# Tuning a minibinder against a DUF600 family protein

An arginine projects from a β-strand of the target, a DUF600 family protein, placing a positive charge in a site rich in prolines and aliphatic side chains. A 65-residue minibinder was modelled against this surface.

Target sequence: MTDNTPYLVKQGELQEEAAKWLYYNLPEQGWESCYMEYRQAGPIAEAVVRCTMTDGNVEPISPPSKLIDALMNLRDQMATLGKGAWLSMTLDINKAGKYHYTFNYDERPKWLGDVLDEVYVKDLQKYPRPAEAIPDWYPVSNG

Starting binder: SEEEARKKMMELGNKILKENPDKIDMITFTQNIAPDPDEPDFNAWILTVLSGGLEEEFIEKYPKQ

Predicted starting complex, target first:
Amino acid sequence: MTDNTPYLVKQGELQEEAAKWLYYNLPEQGWESCYMEYRQAGPIAEAVVRCTMTDGNVEPISPPSKLIDALMNLRDQMATLGKGAWLSMTLDINKAGKYHYTFNYDERPKWLGDVLDEVYVKDLQKYPRPAEAIPDWYPVSNG
Amino acid sequence: SEEEARKKMMELGNKILKENPDKIDMITFTQNIAPDPDEPDFNAWILTVLSGGLEEEFIEKYPKQ
Repeated sequence: MTDNTPYLVKQGELQEEAAKWLYYNLPEQGWESCYMEYRQAGPIAEAVVRCTMTDGNVEPISPPSKLIDALMNLRDQMATLGKGAWLSMTLDINKAGKYHYTFNYDERPKWLGDVLDEVYVKDLQKYPRPAEAIPDWYPVSNG
Repeated sequence: SEEEARKKMMELGNKILKENPDKIDMITFTQNIAPDPDEPDFNAWILTVLSGGLEEEFIEKYPKQ
């Protein structure tokens, strides 16, 4: 294949940047772990952050706008391989600063409400996928 | 309630998209903890709409818990 070294370096740098925006937005102490969900299709995005505190309570956290910007940039970068953009991701961070991502390309995101089918059509137009990479549930246009 | 606020913001986002085809660059939903310092017991769902280089926010507050 083509040289993936710049791609993987850029992906890793963007993942680290986003993780830092989340991590340094958290209190200096009093928390054990933080879990973020981010979903995007076309012009619609949803971000939810939950932090597990040392007392066991789970508290919502306001994601800073720079975290959202970084995740949009990460999504754009990861789509440059021509296999589409992921539709959702998770980010787990512990208090030691270790983080872990997952990315979902194929399953319909679990939005907190209803999302119009047209957002998926628009996302596919912007970030094309080979036909075999388009899930059966995915709305497409017969344009 | 949190659920009512979330539903309202999602419905608004879908309405804006449907009513403004091809004009919306991005709509982002976020949950924000106590964004108004004068109301520390209220969280909010925030809908941020980016269109033509302009940003507009819609906010629906709900009590904590």

In the starting model, the binder's first strand paired with the backbone of target P43, A45 and A47, while its first helix lay along the target loop from L112 to L116. Binder E2 and Q31 met the arginine, target R50.

Each variant was made from, and compared with, the best design so far, called the parent sequence. Every structure and every effect on binding was computed rather than measured.

## 1. I27L and T30W

In the binder's first strand, I27 paired with the backbone of target P43 and A45 and rested on I44, while binder T30 lay against target P63. With I27L and T30W in place, the binder was predicted to fall far short of the parent sequence. No reliable bound arrangement emerged. Either altered branching or the bulky indole could have disturbed the strand.

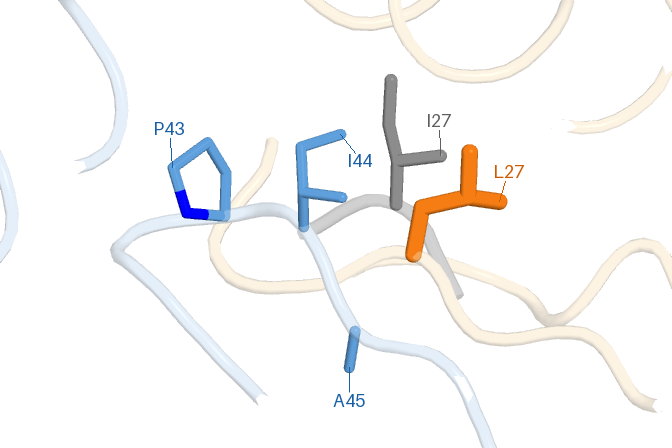
I27L beside target P43, I44 and A45, with the old side chain gray, the new one orange and target residues blue. The close-ups each come from a single predicted structure, whose polar contacts are dashed; only those that persist from model to model count as bonds in the text.

## 2. K18R

Binder K18, in the first helix, only grazed target L116. When the binder carried K18R, its predicted affinity held about steady. The arginine found no lasting partner, suggesting that this position contributed little to the interface. The mutation was not kept.

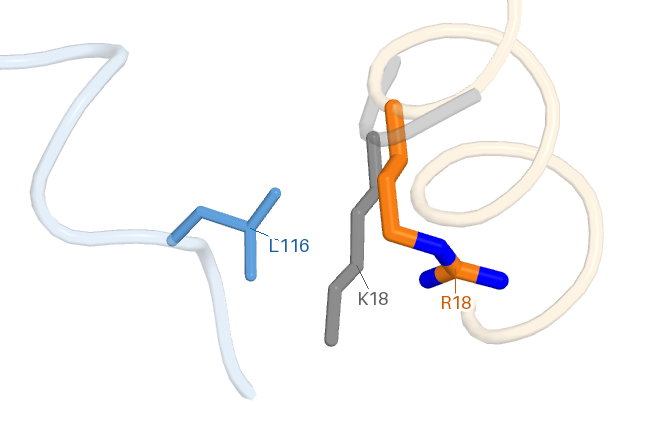
K18R near target L116.

## 3. E2S

Binder E2, at the start of the first helix, formed a salt bridge with target R50. For mutant E2S, predicted binding was greatly diminished. The binder could not be placed with confidence. Serine is short and neutral, so the loss of charge pairing was a plausible cause.

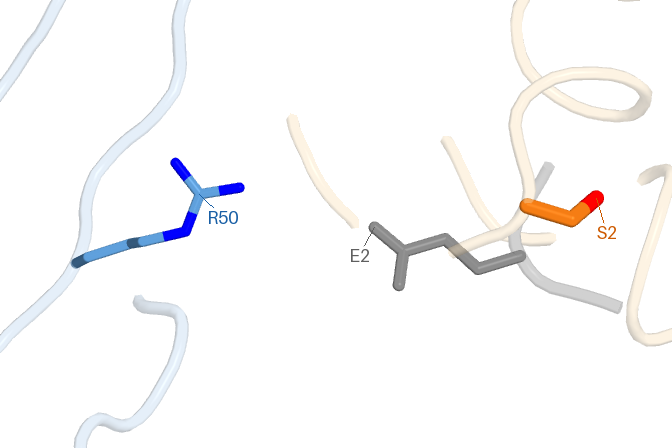
E2S with target R50.

## 4. N14S

Binder N14, in the first helix, hydrogen-bonded to the backbone of target D114 and touched L116. With N14S in place, the modelled binder badly underperformed the parent sequence. Its position on the target became uncertain. Serine can also form hydrogen bonds, but it probably lacked the reach of asparagine.

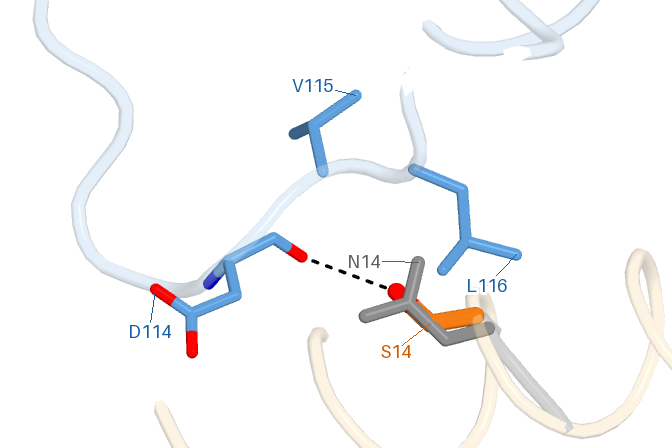
N14S beside target D114, V115 and L116.

## 5. L17S

Binder L17, a helical turn further on, covered target P43 and I44. When the binder carried L17S, its predicted affinity fell. No dependable complex was obtained. A small polar side chain was presumably a poor cover for these nonpolar residues.

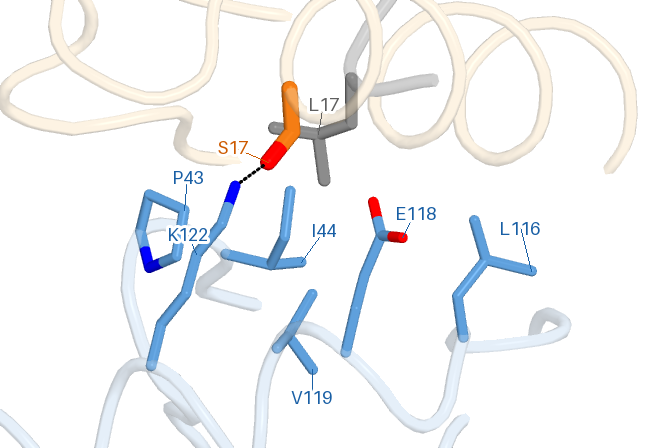
L17S with target P43, I44 and nearby residues.

## 6. F29N

Binder F29, in the first strand, lay against target I44 and E46 and paired with the backbone of A45 and A47. Mutant F29N showed sharply diminished binding in the prediction. It had no well-defined placement. Asparagine offers the same backbone groups, so the missing aromatic surface likely mattered.

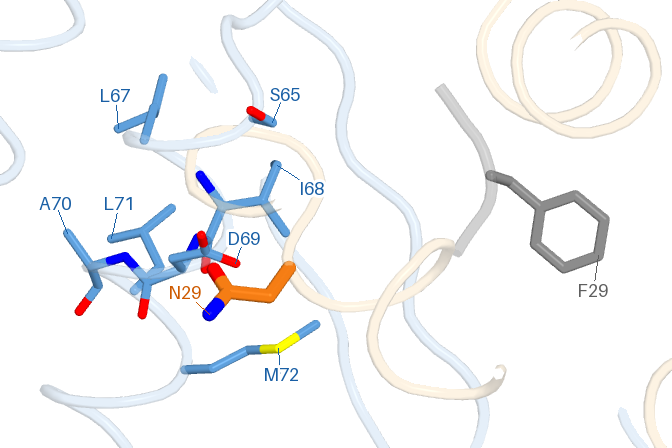
F29N laid onto the parent's pose, with target residues including L67, I68, L71 and M72.

## 7. Q31L

Binder Q31, in the first strand, hydrogen-bonded to target R50 and leaned on P60. With Q31L in place, the binder was predicted to roughly match the parent sequence. Leucine kept the proline contact but gave up the hydrogen bond, which therefore seemed dispensable here. Binder R6 also traded its hydrogen bond to target L112 for a salt bridge with E46, close to the like charge of target R39. The mutation was not kept.

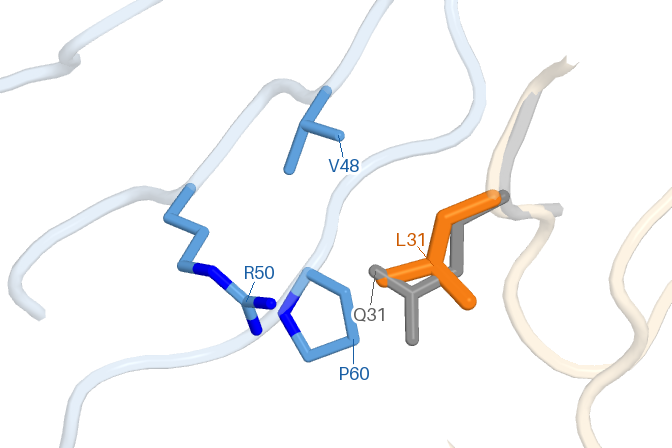
Q31L among target V48, R50 and P60.

## 8. I27M and Q31E

Binder I27 rested on target I44 within the strand pairing, and binder Q31 engaged target R50 and P60. When the binder carried I27M and Q31E, its computed affinity fell steeply. No trustworthy arrangement remained to explain why. Methionine lacks the β-branching that suits a strand, but its effect could not be separated from that of the new charge.

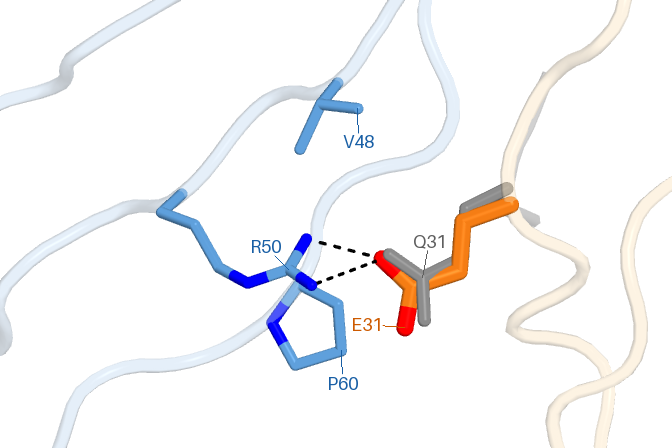
Q31E with target V48, R50 and P60.

## 9. R6K and T28I

Binder R6, in the first helix, touched target L112 and hydrogen-bonded to its backbone. Binder T28, in the first strand, scarcely reached target A45, I68 and M72. For the R6K and T28I double mutant, predicted binding was enhanced.

Lysine stayed against target L112 without the hydrogen bond, while isoleucine settled onto A45, I68 and M72. Replacing a hydroxyl with hydrocarbon plausibly suited this nonpolar patch, although neither mutation was tried alone. Both entered the parent sequence.

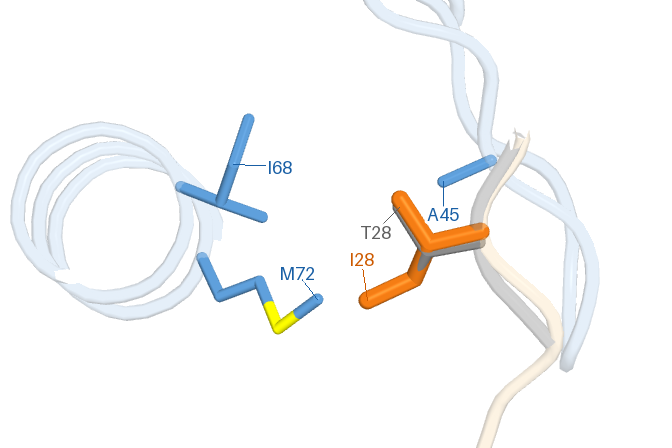
T28I beside target A45, I68 and M72.

## 10. I27F

Binder I27 sat against target I44, its backbone bonded to P43 and A45. With I27F in place, the binder was expected to perform far below the parent sequence. It could not be positioned reliably. Together with the leucine and methionine variants, this suggested that the position needed isoleucine's shape as well as its hydrophobicity.

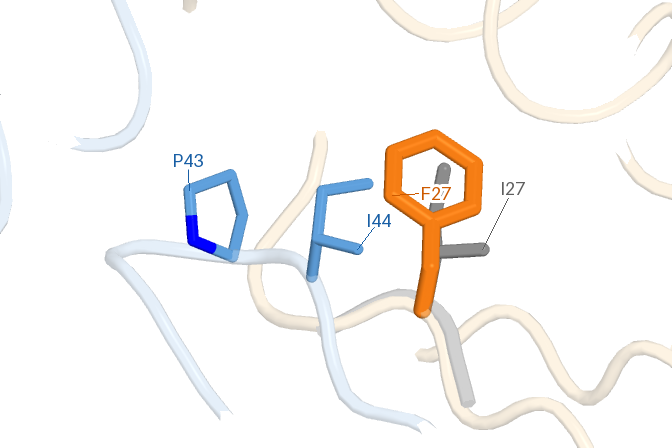
I27F next to target P43 and I44.

## 11. L17F

Binder L17 reached from the first helix to target P43 and I44. When the binder carried L17F, its predicted affinity barely moved. The ring kept target P43 but left I44 for E118, V119 and K122, and binder D22 gained a salt bridge to that lysine. Given the serine result, a sizeable nonpolar side chain seemed to be what counted. Leucine was retained.

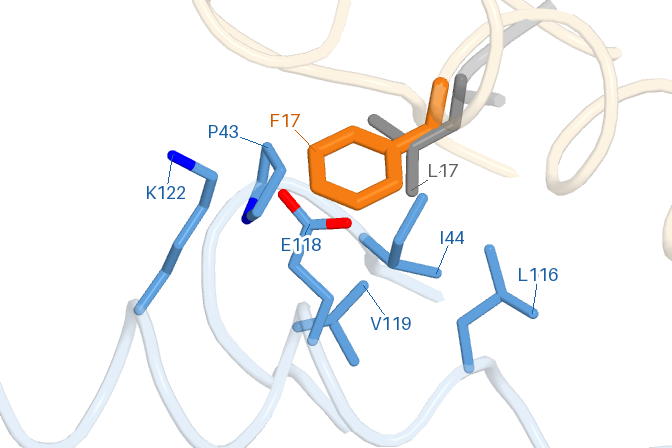
L17F among target P43, I44, E118, V119 and K122.

## 12. I33A

Binder I33, in the loop after the first strand, hydrogen-bonded through its backbone to target S62. Mutant I33A showed greatly enhanced binding in the prediction. Alanine kept that bond, and binder F29 gained contact with target L112. These contacts hardly explained so large a gain, though a smaller side chain may have let the loop settle more easily. I33A joined the parent sequence.

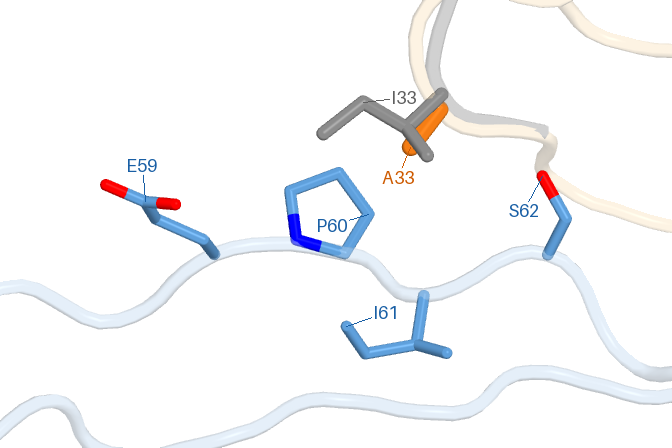
I33A near target E59, P60, I61 and S62.

## 13. M10R

Binder M10, in the first helix, lay against target G113. With M10R in place, the binder was predicted to outbind the parent sequence. Arginine preserved that contact, formed a salt bridge with target E46 while lying against it, and hydrogen-bonded to the backbone of D114. Its long stem probably stood in for methionine while its charged tip found polar partners. M10R was carried forward.

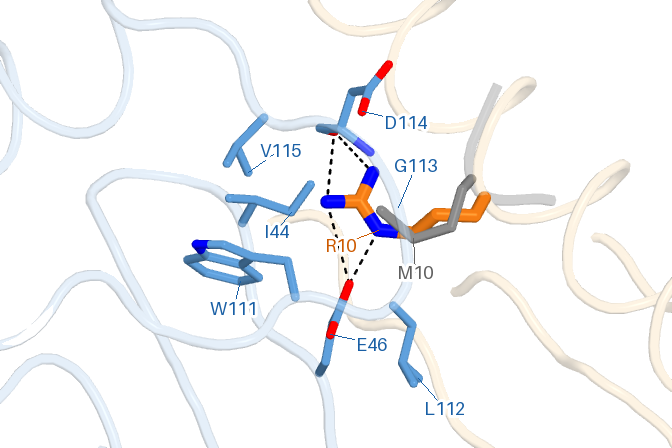
M10R with target E46, G113, D114 and their neighbours.

## 14. Q31E and N43D

Binder Q31 met target R50 and P60, and binder N43, in the second strand, brushed the same proline. When the binder carried Q31E and N43D, its predicted affinity dropped.

Glutamate made a salt bridge with target R50 and a backbone bond with A47, and still touched P60, while aspartate remained peripheral. However, binder R10 lost its bond to target D114, and binder D22 lost the salt bridge to target K122 that this parent had. Such losses, or the cost of stripping water from the new carboxylates, may have outweighed the gains. Neither mutation was kept.

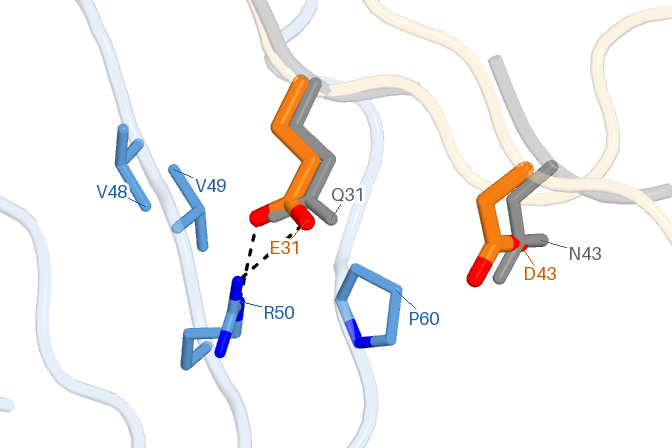
Q31E and N43D with target V48, V49, R50 and P60.

## 15. Q31Y

Binder Q31 again began with a hydrogen bond to target R50 and contact with P60. For mutant Q31Y, computed binding was severely diminished. Tyrosine touched the proline without bonding to the arginine, and the links from binder N14 and D22 to target D114 and K122 disappeared. Since leucine had been tolerated without that hydrogen bond, the ring's bulk was the likelier problem.

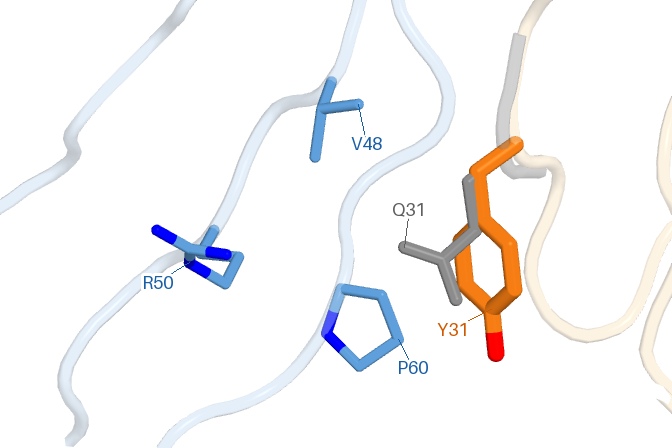
Q31Y beside target V48, R50 and P60.

## 16. I28W

In the current parent sequence, I28 reached from the first strand to target I68. With I28W in place, the modelled binder lagged far behind. Tryptophan touched target A45 as well as I68, but binder R10 lost its bond to target D114, and binder D22 and M26 parted from target K122 and Q40. The indole may have wedged the partners out of alignment.

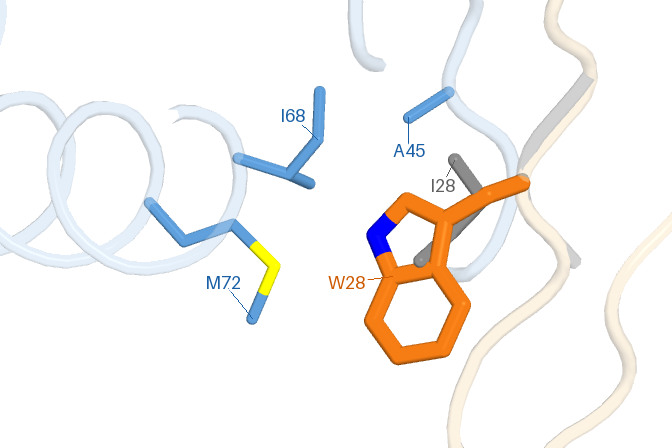
I28W with target A45, I68 and M72.

## 17. E2Y and F29H

By now binder E2 only skimmed target R50, while binder F29 lay against target E46 and L112. When the binder carried E2Y and F29H, its predicted affinity fell sharply. Tyrosine merely brushed target L112. Histidine preserved the strand pairing and the contact with target E46 but lost L112, and binder R10 no longer bonded to target D114. A smaller, more polar ring could explain the drop, as could removal of the glutamate.

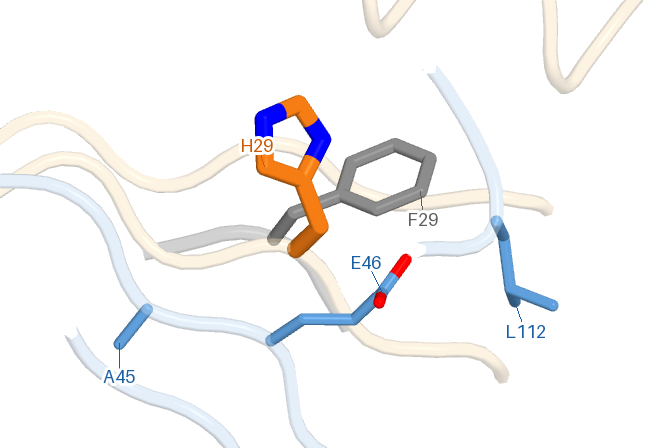
F29H among target A45, E46 and L112.

## 18. I28S

Binder I28 provided a nonpolar contact with target I68. Mutant I28S was predicted to bind far more weakly. Serine lost that contact and hardly reached target A45, and binder M26 withdrew from target Q40. Alongside the threonine and tryptophan results, this pointed to a patch suited to a medium-sized hydrophobic side chain.

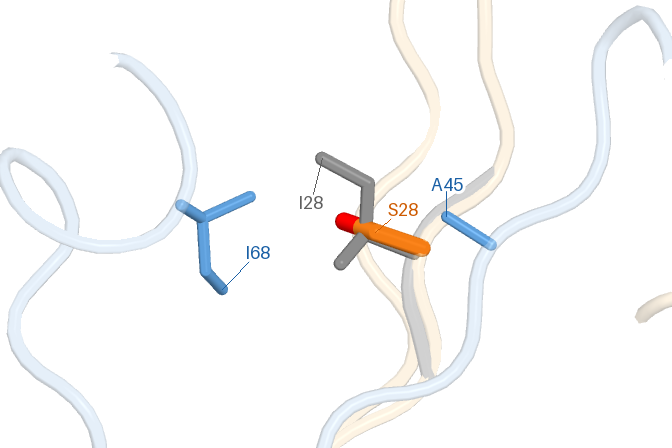
I28S near target A45 and I68.

## 19. N43L

Binder N43, in the second strand, made only glancing contact with target P60. With N43L in place, the binder was predicted to underperform the parent sequence by a wide margin. Leucine sat more fully on the proline, but the polar links from binder R10 and D22 to target D114 and K122 were lost. Closer packing here may have shifted the binder elsewhere. Asparagine was retained.

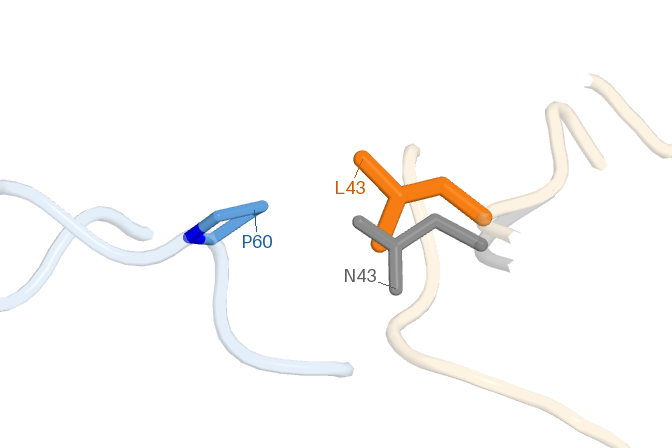
N43L beside target P60.

## What this target wants from a binder

The best design carried R6K, M10R, T28I and I33A. Its interface was modelled with confidence, and it was predicted to bind far better than the start.

Final binder: SEEEAKKKMRELGNKILKENPDKIDMIIFTQNAAPDPDEPDFNAWILTVLSGGLEEEFIEKYPKQ

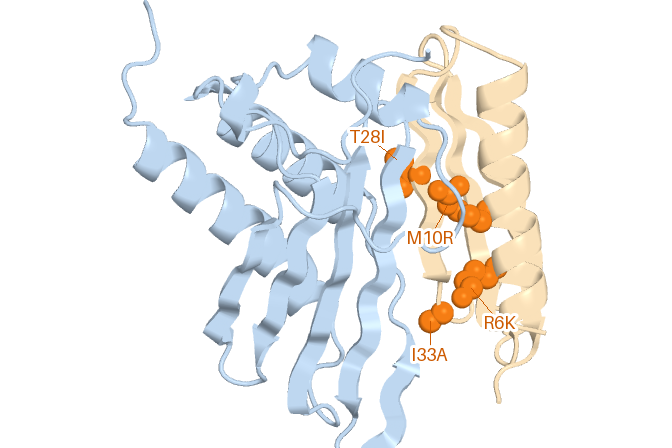
The final complex, with the target pale blue, the binder pale orange and side chains that differ from the start as orange spheres.

The predictions favored a binder strand paired with target P43, A45 and A47, bearing isoleucine at position 27, a medium hydrophobic residue at 28 facing target I68, and phenylalanine at 29. Position 31 accepted glutamine or leucine, and alanine was much preferred to isoleucine at 33.

On the binder's helix, they favored arginine at 10 for target E46 and D114, asparagine at 14 for the D114 backbone, and leucine or phenylalanine at 17 over target P43. Glutamate at binder position 2 was worth keeping, although its salt bridge faded in later models.

The predictions disfavored serine at binder positions 2, 14, 17 and 28, aromatic bulk at 27, 28 and 31, polar replacements at 29, and leucine at 43. They also argued against chasing an extra local contact at the expense of hydrogen bonds and salt bridges across the rest of the interface.